# Sequence changes in a nanobody modelled against a PEGA domain-containing protein

The target was a PEGA domain-containing protein from bacteria of the candidate phyla.

Target sequence: MIAFGGYSLWLASKNKKKVQAFLDQNPNAAKVYIKNKIGALGSGSLGVYSVDGEARNMVMMFSEGTKTGFYLTPGAHTITVGYQKTRASLVYQSVNTTYEPTELEIEVEAYKTYQLSFNEKEEHFDFEEKN

Starting nanobody, numbered sequentially along the chain: QVQLVESGGGSVQPGESLRLSCQASGRTISDFTMAWYRQAPGKQRELVARITSRGSTKYGDSAWGRFTISRDNTRNTVYLQMTSLNVEDTAVYYCNGQGILRGGDSKLEEYWGRGTQVTVSS

Folding the sequences together gives this model.
């Protein structure tokens, strides 16, 4: 039975085709990078769970080496995002914190690039335009 | 700075209706997503209804079909019309406001009201 390995490759191929079809129909799409945190004291992972009510598997995700992100059509969107951090403990344990999913209203412009991140000190999401 | 003040809470019998109001001050809410949350004793706070700056609405499972959120930006007010109330709707109801993120400002603005009690009992 080769369904496990073949099924995974088939899913990756379908997802890539889906994103390419989206870009073919939306050449003016905005690009949003997701900033994760990796450091000596721990890590932080930002997840996008939905866009405009569509589940994660319908989000137009991309990977560029160590960077990940998603595409959006120009205009306003409602996204559901979450954040999880893991901190190295003082000696004997790690501590995981999972923040409740949050709905954000964001607005993007055609051809623009943005970055979505979480400020752990202030405990809020940041949304910044990149050049 | 935005201040949100809820009103319209009270005690009602099952099957009755109630209208909550949330008056904002300090800034106009025209560029805010507004919401109602509720929290019953011993339970986690849950979304009741949400209305975006463009007027798009979303309802929590317990509110679907019975409650209506609306906004009047000229009065800087958000409403929750509740109908067909039952004892499980007993909770403190909170108004919430959240600013739109446009990429030029890295700060999320979020404000909460103090809440208004709704009690449904026979």

All structures and outcomes described here were computed, and no affinity was measured.

## 1. T33L

In the prediction, T33L appeared to improve binding to the target greatly. Thr33, in the binder's CDR1, had formed a hydrogen bond with target Glu105, whereas leucine lay against that residue. Binder Ile100 also gained contact with target Glu107, while binder Lys58 lost its salt bridge to target Glu103. Glutamate has a nonpolar stem beneath its charged tip, and covering it may have been worth more than the hydrogen bond. This mutant became the parent, the design on which further changes were made.

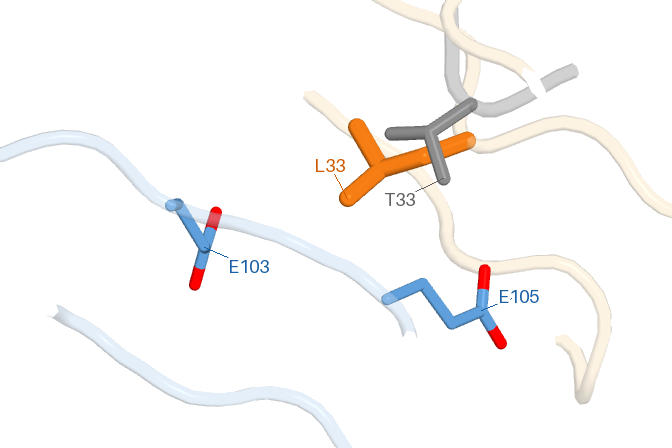
T33L beside target Glu103 and Glu105, with the old side chain in gray, the new one in orange and target residues in blue. In every panel, a dashed line is a polar contact in that particular model; the text counts only contacts that most of the models share.

## 2. G104K

The G104K change was predicted to help binding. Gly104, in the binder's CDR3, had made no persistent contact, but lysine formed salt bridges with target Glu109 and Glu129. Attraction to these acidic residues presumably outweighed the nearby positive charge of target Lys112. The change was retained in the parent.

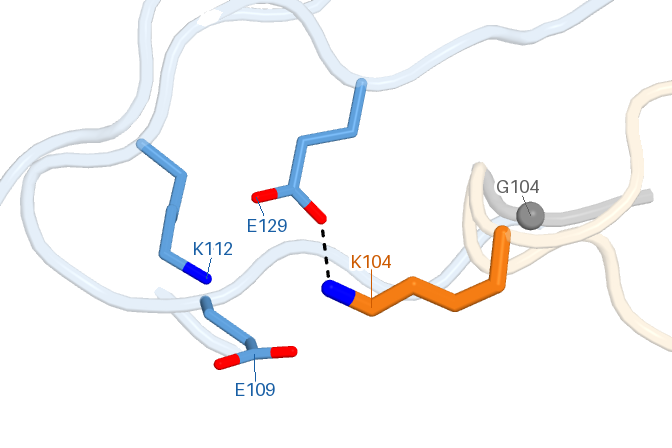
G104K with target Glu109, Lys112 and Glu129.

## 3. R50N and D105Y

According to the prediction, R50N with D105Y made the binder much worse at holding the target. In CDR2, Arg50 had rested against target Glu103 and paired with its charge, while asparagine found no lasting partner. In CDR3, tyrosine replaced an unengaged aspartate and lay against target Thr102, Glu123 and Phe125, but the binder now sat in a different pose. This mutant could not apportion the loss between its changes, and neither was kept.

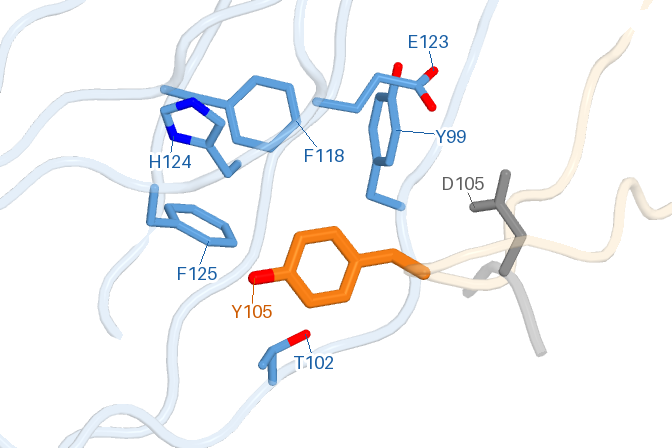
D105Y near target Thr102, Glu123 and Phe125, with the old binder superimposed on the new pose.

## 4. L101S and R102M

If L101S and R102M were made together, binding would probably be severely compromised. No reliable pose was obtained, so only the parent's contacts could be examined. There, CDR3 residue Leu101 nestled against target Leu104, Ile106 and Phe127, with backbone hydrogen bonds to target Glu105 and Glu107. Binder Arg102 formed a salt bridge with that same Glu107. The pair removed both hydrophobic bulk and a complementary charge, either of which might have mattered, and was discarded.

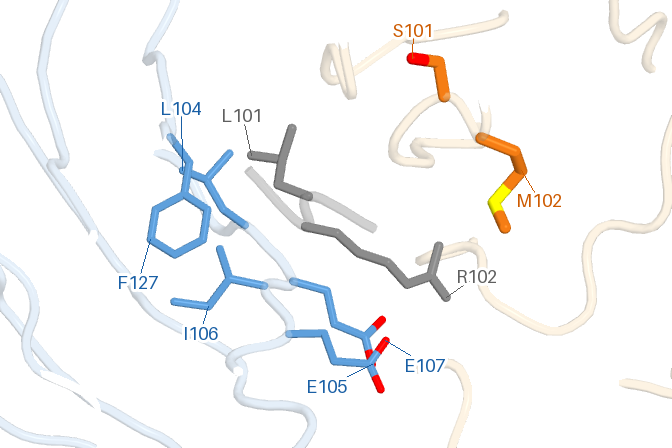
L101S and R102M placed on the parent's pose, with target Leu104, Ile106, Glu107 and Phe127.

## 5. D105Y

On its own, D105Y appeared to impair predicted binding severely. The tyrosine only grazed target Glu123, and the pose shifted. Binder Gln98 lost its hydrogen bond to the backbone of target Glu103, and binder Lys104 moved away from target Glu109 and Lys112. In this loop, the large ring seemed to disturb existing contacts while adding little, and the parent was kept.

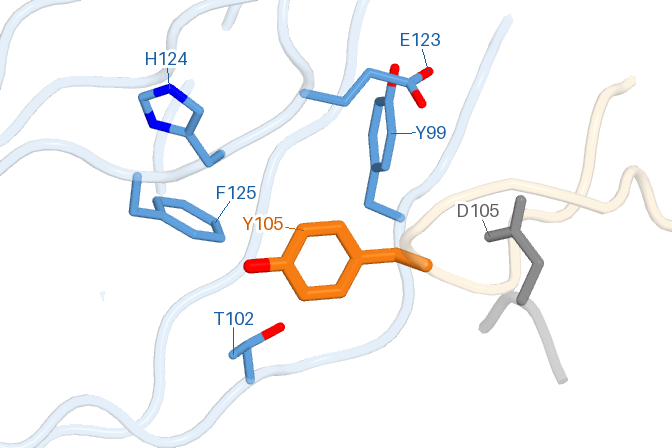
D105Y near target Glu123, His124 and Phe125, with the old binder overlaid on the new pose.

## 6. R54L and L101V

The combined R54L and L101V change hurt predicted binding badly and left no dependable pose. In the parent, CDR2 residue Arg54 formed a salt bridge with target Asp52 and lay against target Ala76, hydrogen bonding to its backbone. A leucine side chain could supply neither polar interaction. Valine at binder position 101 remained hydrophobic but had less reach than leucine. Either change could have been responsible, and both were dropped.

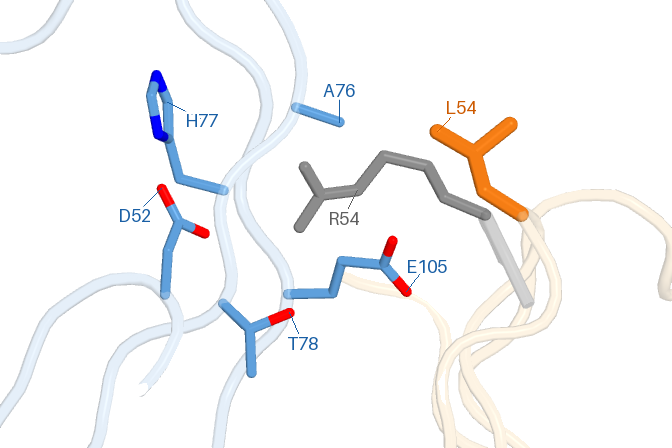
R54L placed on the parent's pose, with target Asp52, Ala76 and Thr78.

## 7. L101H

According to the prediction, L101H left the binder far less able to hold the target. The complex could not be modelled with confidence. Because this change stood alone, it showed that binder position 101 was itself sensitive. A flat, polar imidazole was probably a poor match for the hydrophobic patch of target Leu104, Ile106 and Phe127, and leucine was retained.

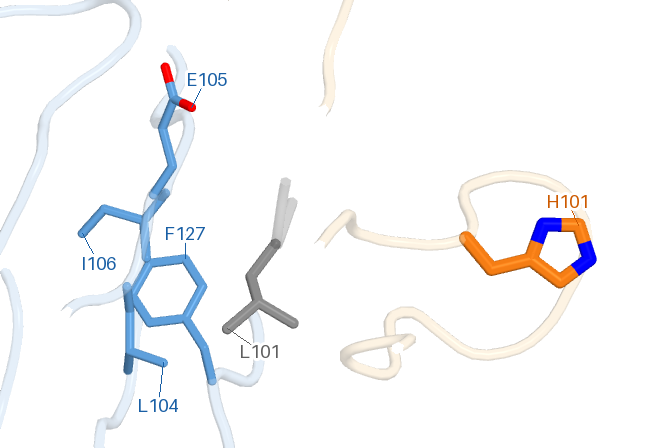
L101H placed on the parent's pose, with target Leu104, Ile106 and Phe127.

## 8. R50N

If R50N alone were made, binding would probably be much weakened. Asparagine formed a hydrogen bond with target Glu103, replacing the arginine's salt bridge and packing. Binder Leu33 also reached Glu103, and binder Lys58 regained its salt bridge there, but these gains did not compensate. The length and charge of arginine seemed to suit this glutamate better than a short, neutral amide, so Arg50 stayed.

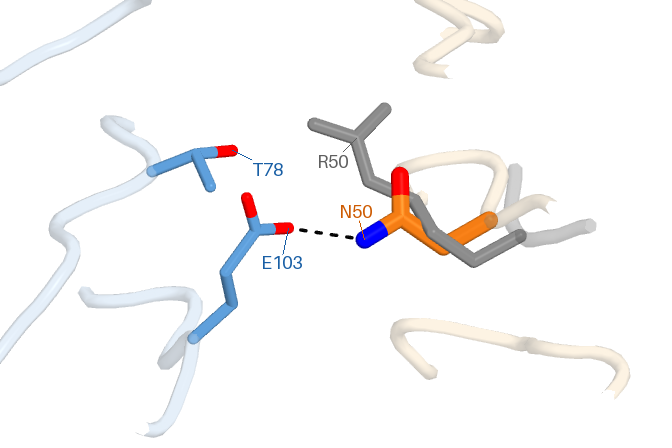
R50N with target Thr78 and Glu103.

## 9. I100A

I100A appeared to impair binding in the model. Ile100, in CDR3, had stretched across target Glu105, Ile106 and Glu107, whereas alanine reached only Glu105. Binder Ser53 lost its backbone hydrogen bond to Glu105, and binder Asp31 came near the like charge of Glu107. The Lys58 salt bridge returned and binder Arg102 settled against Glu107, but the reduced coverage of the target strand probably counted for more. The parent was unchanged.

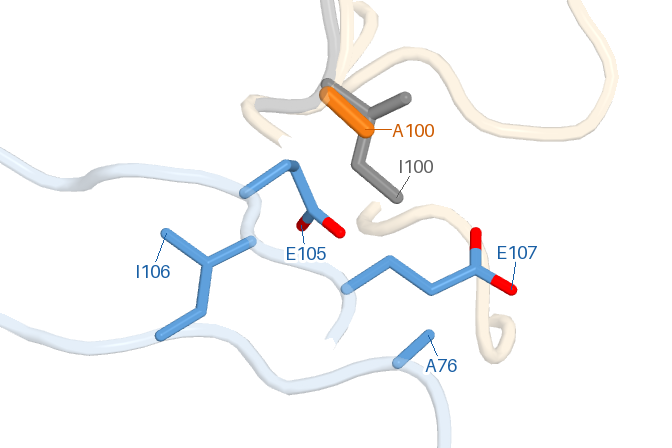
I100A with target Glu105, Ile106 and Glu107.

## 10. R102H

The R102H change was predicted to hurt binding severely, and no trustworthy pose emerged. Histidine is shorter than arginine and mostly uncharged at neutral pH, so it was unlikely to preserve the salt bridge to target Glu107. This reading also fitted the earlier mutant carrying neutral methionine here, although that one had a second change. Arg102 was kept.

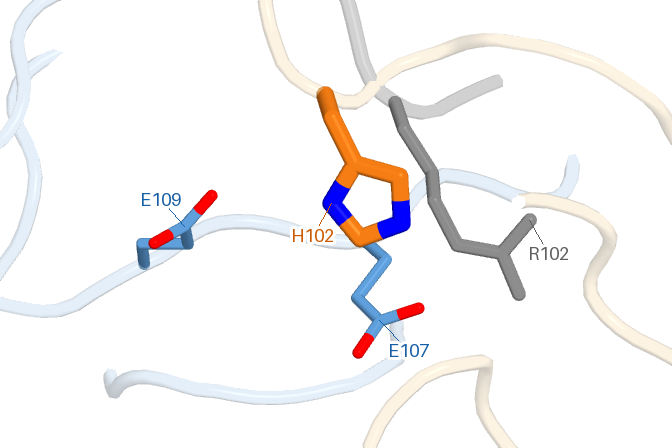
R102H with target Glu107 and Glu109.

## 11. S53H and G103T

According to the prediction, S53H with G103T made the binder far worse at holding the target. Its placement became uncertain. In the parent, CDR2 residue Ser53 hydrogen bonded to target Glu105 through both side chain and backbone, and CDR3 residue Gly103 paired with the backbone of target Glu129. Larger residues might have crowded either site, but their effects were not separated. Neither was carried forward.

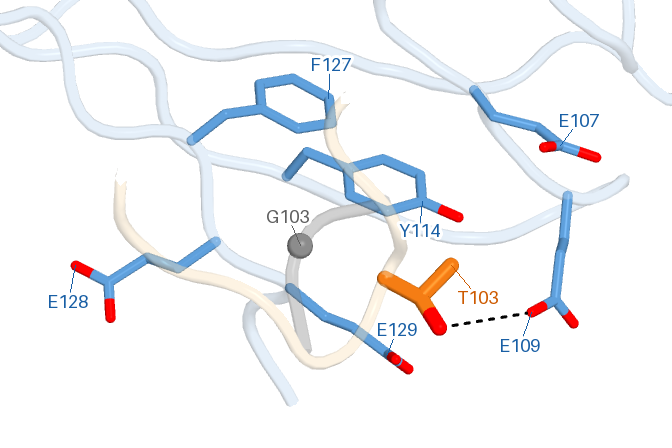
G103T near target Phe127, Glu128 and Glu129.

## 12. L101G

If L101G were made, binding would probably be greatly compromised. Again, no credible pose was found. Glycine could in principle keep the backbone hydrogen bonds to target Glu105 and Glu107, but it would leave the hydrophobic patch uncovered and loosen the loop. Together with the serine, valine and histidine mutants, this suggested a need for leucine's size and nonpolar character, and it remained in place.

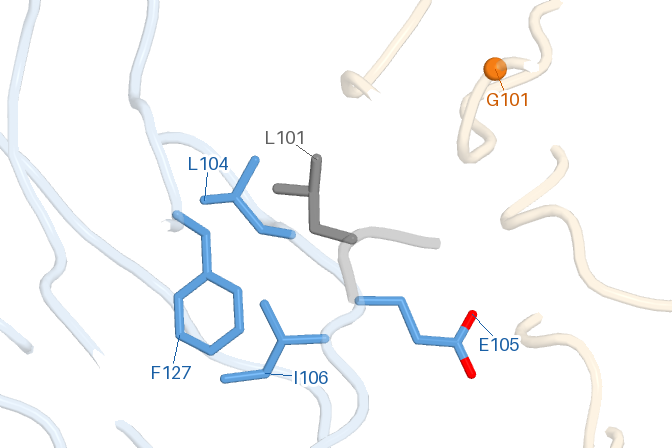
L101G placed on the parent's pose, with target Leu104, Ile106 and Phe127.

## 13. T52P and R54K

T52P with R54K appeared to impair modelled binding heavily. At binder position 52, proline only brushed target Thr78 and Glu105, as threonine had. Lysine kept the positive charge at position 54 but merely skimmed target Ala76 and Glu105, without the arginine's bonds to target Asp52 and the Ala76 backbone. The guanidinium group may have been needed, or proline may have distorted CDR2. The pair was set aside.

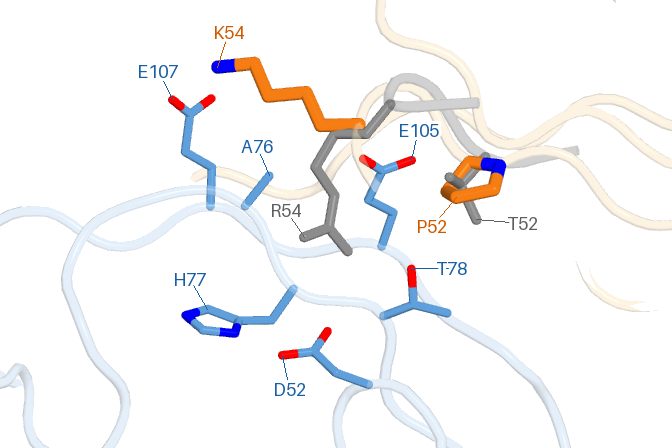
T52P and R54K with target Asp52, Ala76, Thr78 and Glu105.

## 14. L33V

The L33V change hurt predicted binding greatly. Valine still lay against target Glu105, but binder Ser53 lost its hydrogen bonds to that residue, and binder Arg54 lost its salt bridge to target Asp52. The Lys58 salt bridge to target Glu103 reappeared without rescuing the mutant. Valine and the original threonine are both short and β-branched, so leucine's advantage probably lay in reach and shape rather than hydrophobicity alone. Leu33 was retained.

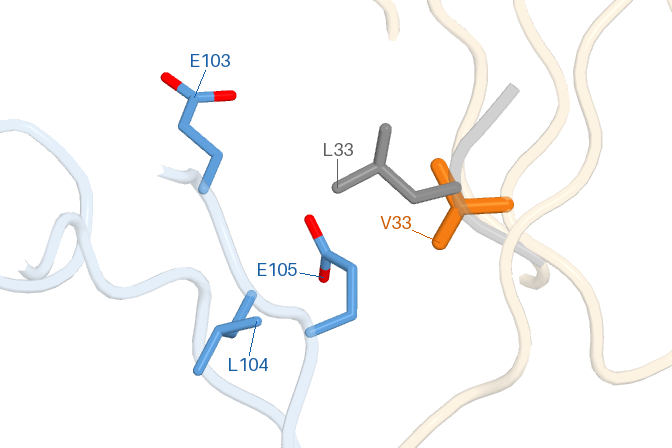
L33V with target Glu103, Leu104 and Glu105.

## 15. G99P and D105Y

According to the prediction, G99P with D105Y made the binder better at holding the target. In CDR3, Gly99 had grazed target Glu105, and proline made no lasting contact. Tyrosine, replacing the unengaged aspartate, now hydrogen bonded to target Asp126 and lay against Asp126 and Glu128.

The backbone pairing with target Glu129 passed from binder Gly103 to Lys104. Binder Arg54 gave up its bonds to target Asp52 and the Ala76 backbone for a salt bridge to target Glu107, against which binder Arg102 also settled.

Since D105Y alone had been strongly unfavorable, proline may have constrained the loop into a shape that accommodated the ring. G99P was not tested alone, so its independent value remained unknown. Both changes entered the parent.

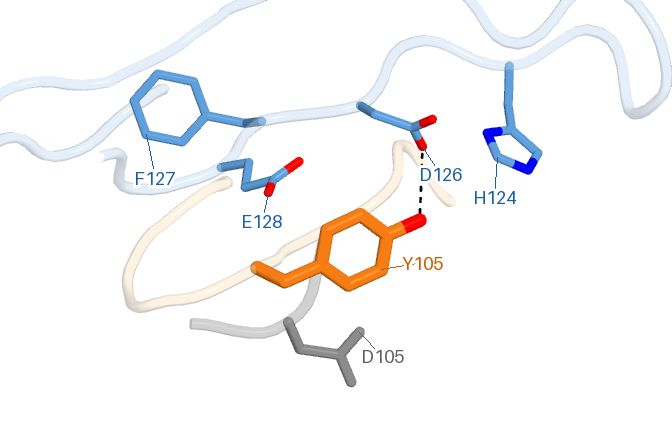
D105Y with target Asp126, Phe127 and Glu128.

## 16. K107R

If K107R were made, binding would probably be essentially untouched. Lysine and arginine at this CDR3 position both rested against target His124, suggesting that either long, basic side chain served. The parent was kept.

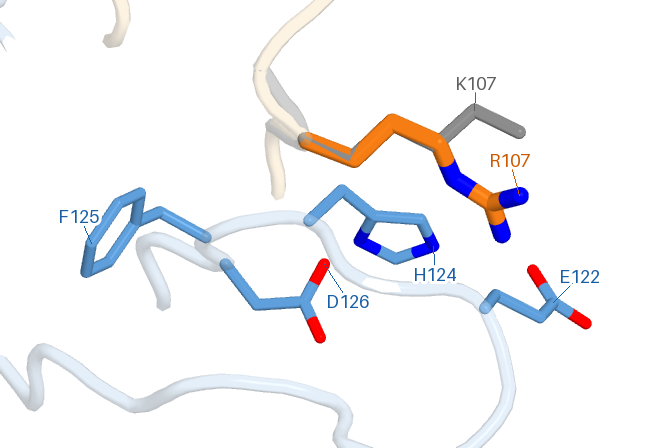
K107R with target Glu122, His124 and Asp126.

## The final design and what the predictions favored

The best design carried T33L, G99P, G104K and D105Y. Its interface was modelled with confidence, and it was predicted to bind far better than the starting nanobody.

Final sequence: QVQLVESGGGSVQPGESLRLSCQASGRTISDFLMAWYRQAPGKQRELVARITSRGSTKYGDSAWGRFTISRDNTRNTVYLQMTSLNVEDTAVYYCNGQPILRGKYSKLEEYWGRGTQVTVSS

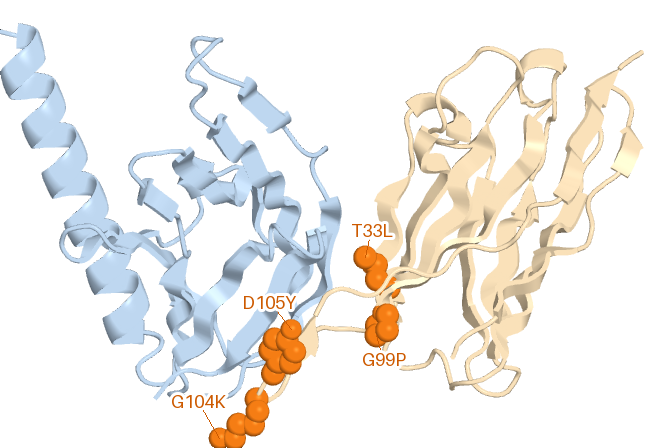
The final complex, with the target in pale blue, the binder in pale orange and side chains differing from the start as orange spheres.

The predictions favored a binder whose CDR3 paired with the backbones of two target strands, at Glu105 and Glu107 and at Phe125, Phe127 and Glu129. Binder Leu101 and Leu108 covered the hydrophobic residues there, and Ile100 supplied bulk across target Glu105 to Glu107. Leucine was also preferred at binder position 33, although it had no persistent target contact in the final model.

Around this core, the acidic surface favored long, basic side chains: binder Arg50 for target Glu103, Arg102 for Glu107 and Lys104 for Glu129. Binder Ser53 and Arg54 made contacts worth preserving, though neither was changed alone. Position 107 accepted lysine or arginine, and Tyr105 was favored only alongside Pro99.

The changes to avoid were shrinking the hydrophobic side chains at binder positions 33, 100 and 101, placing a polar residue at 101, and replacing Arg50 or Arg102 with shorter, neutral residues.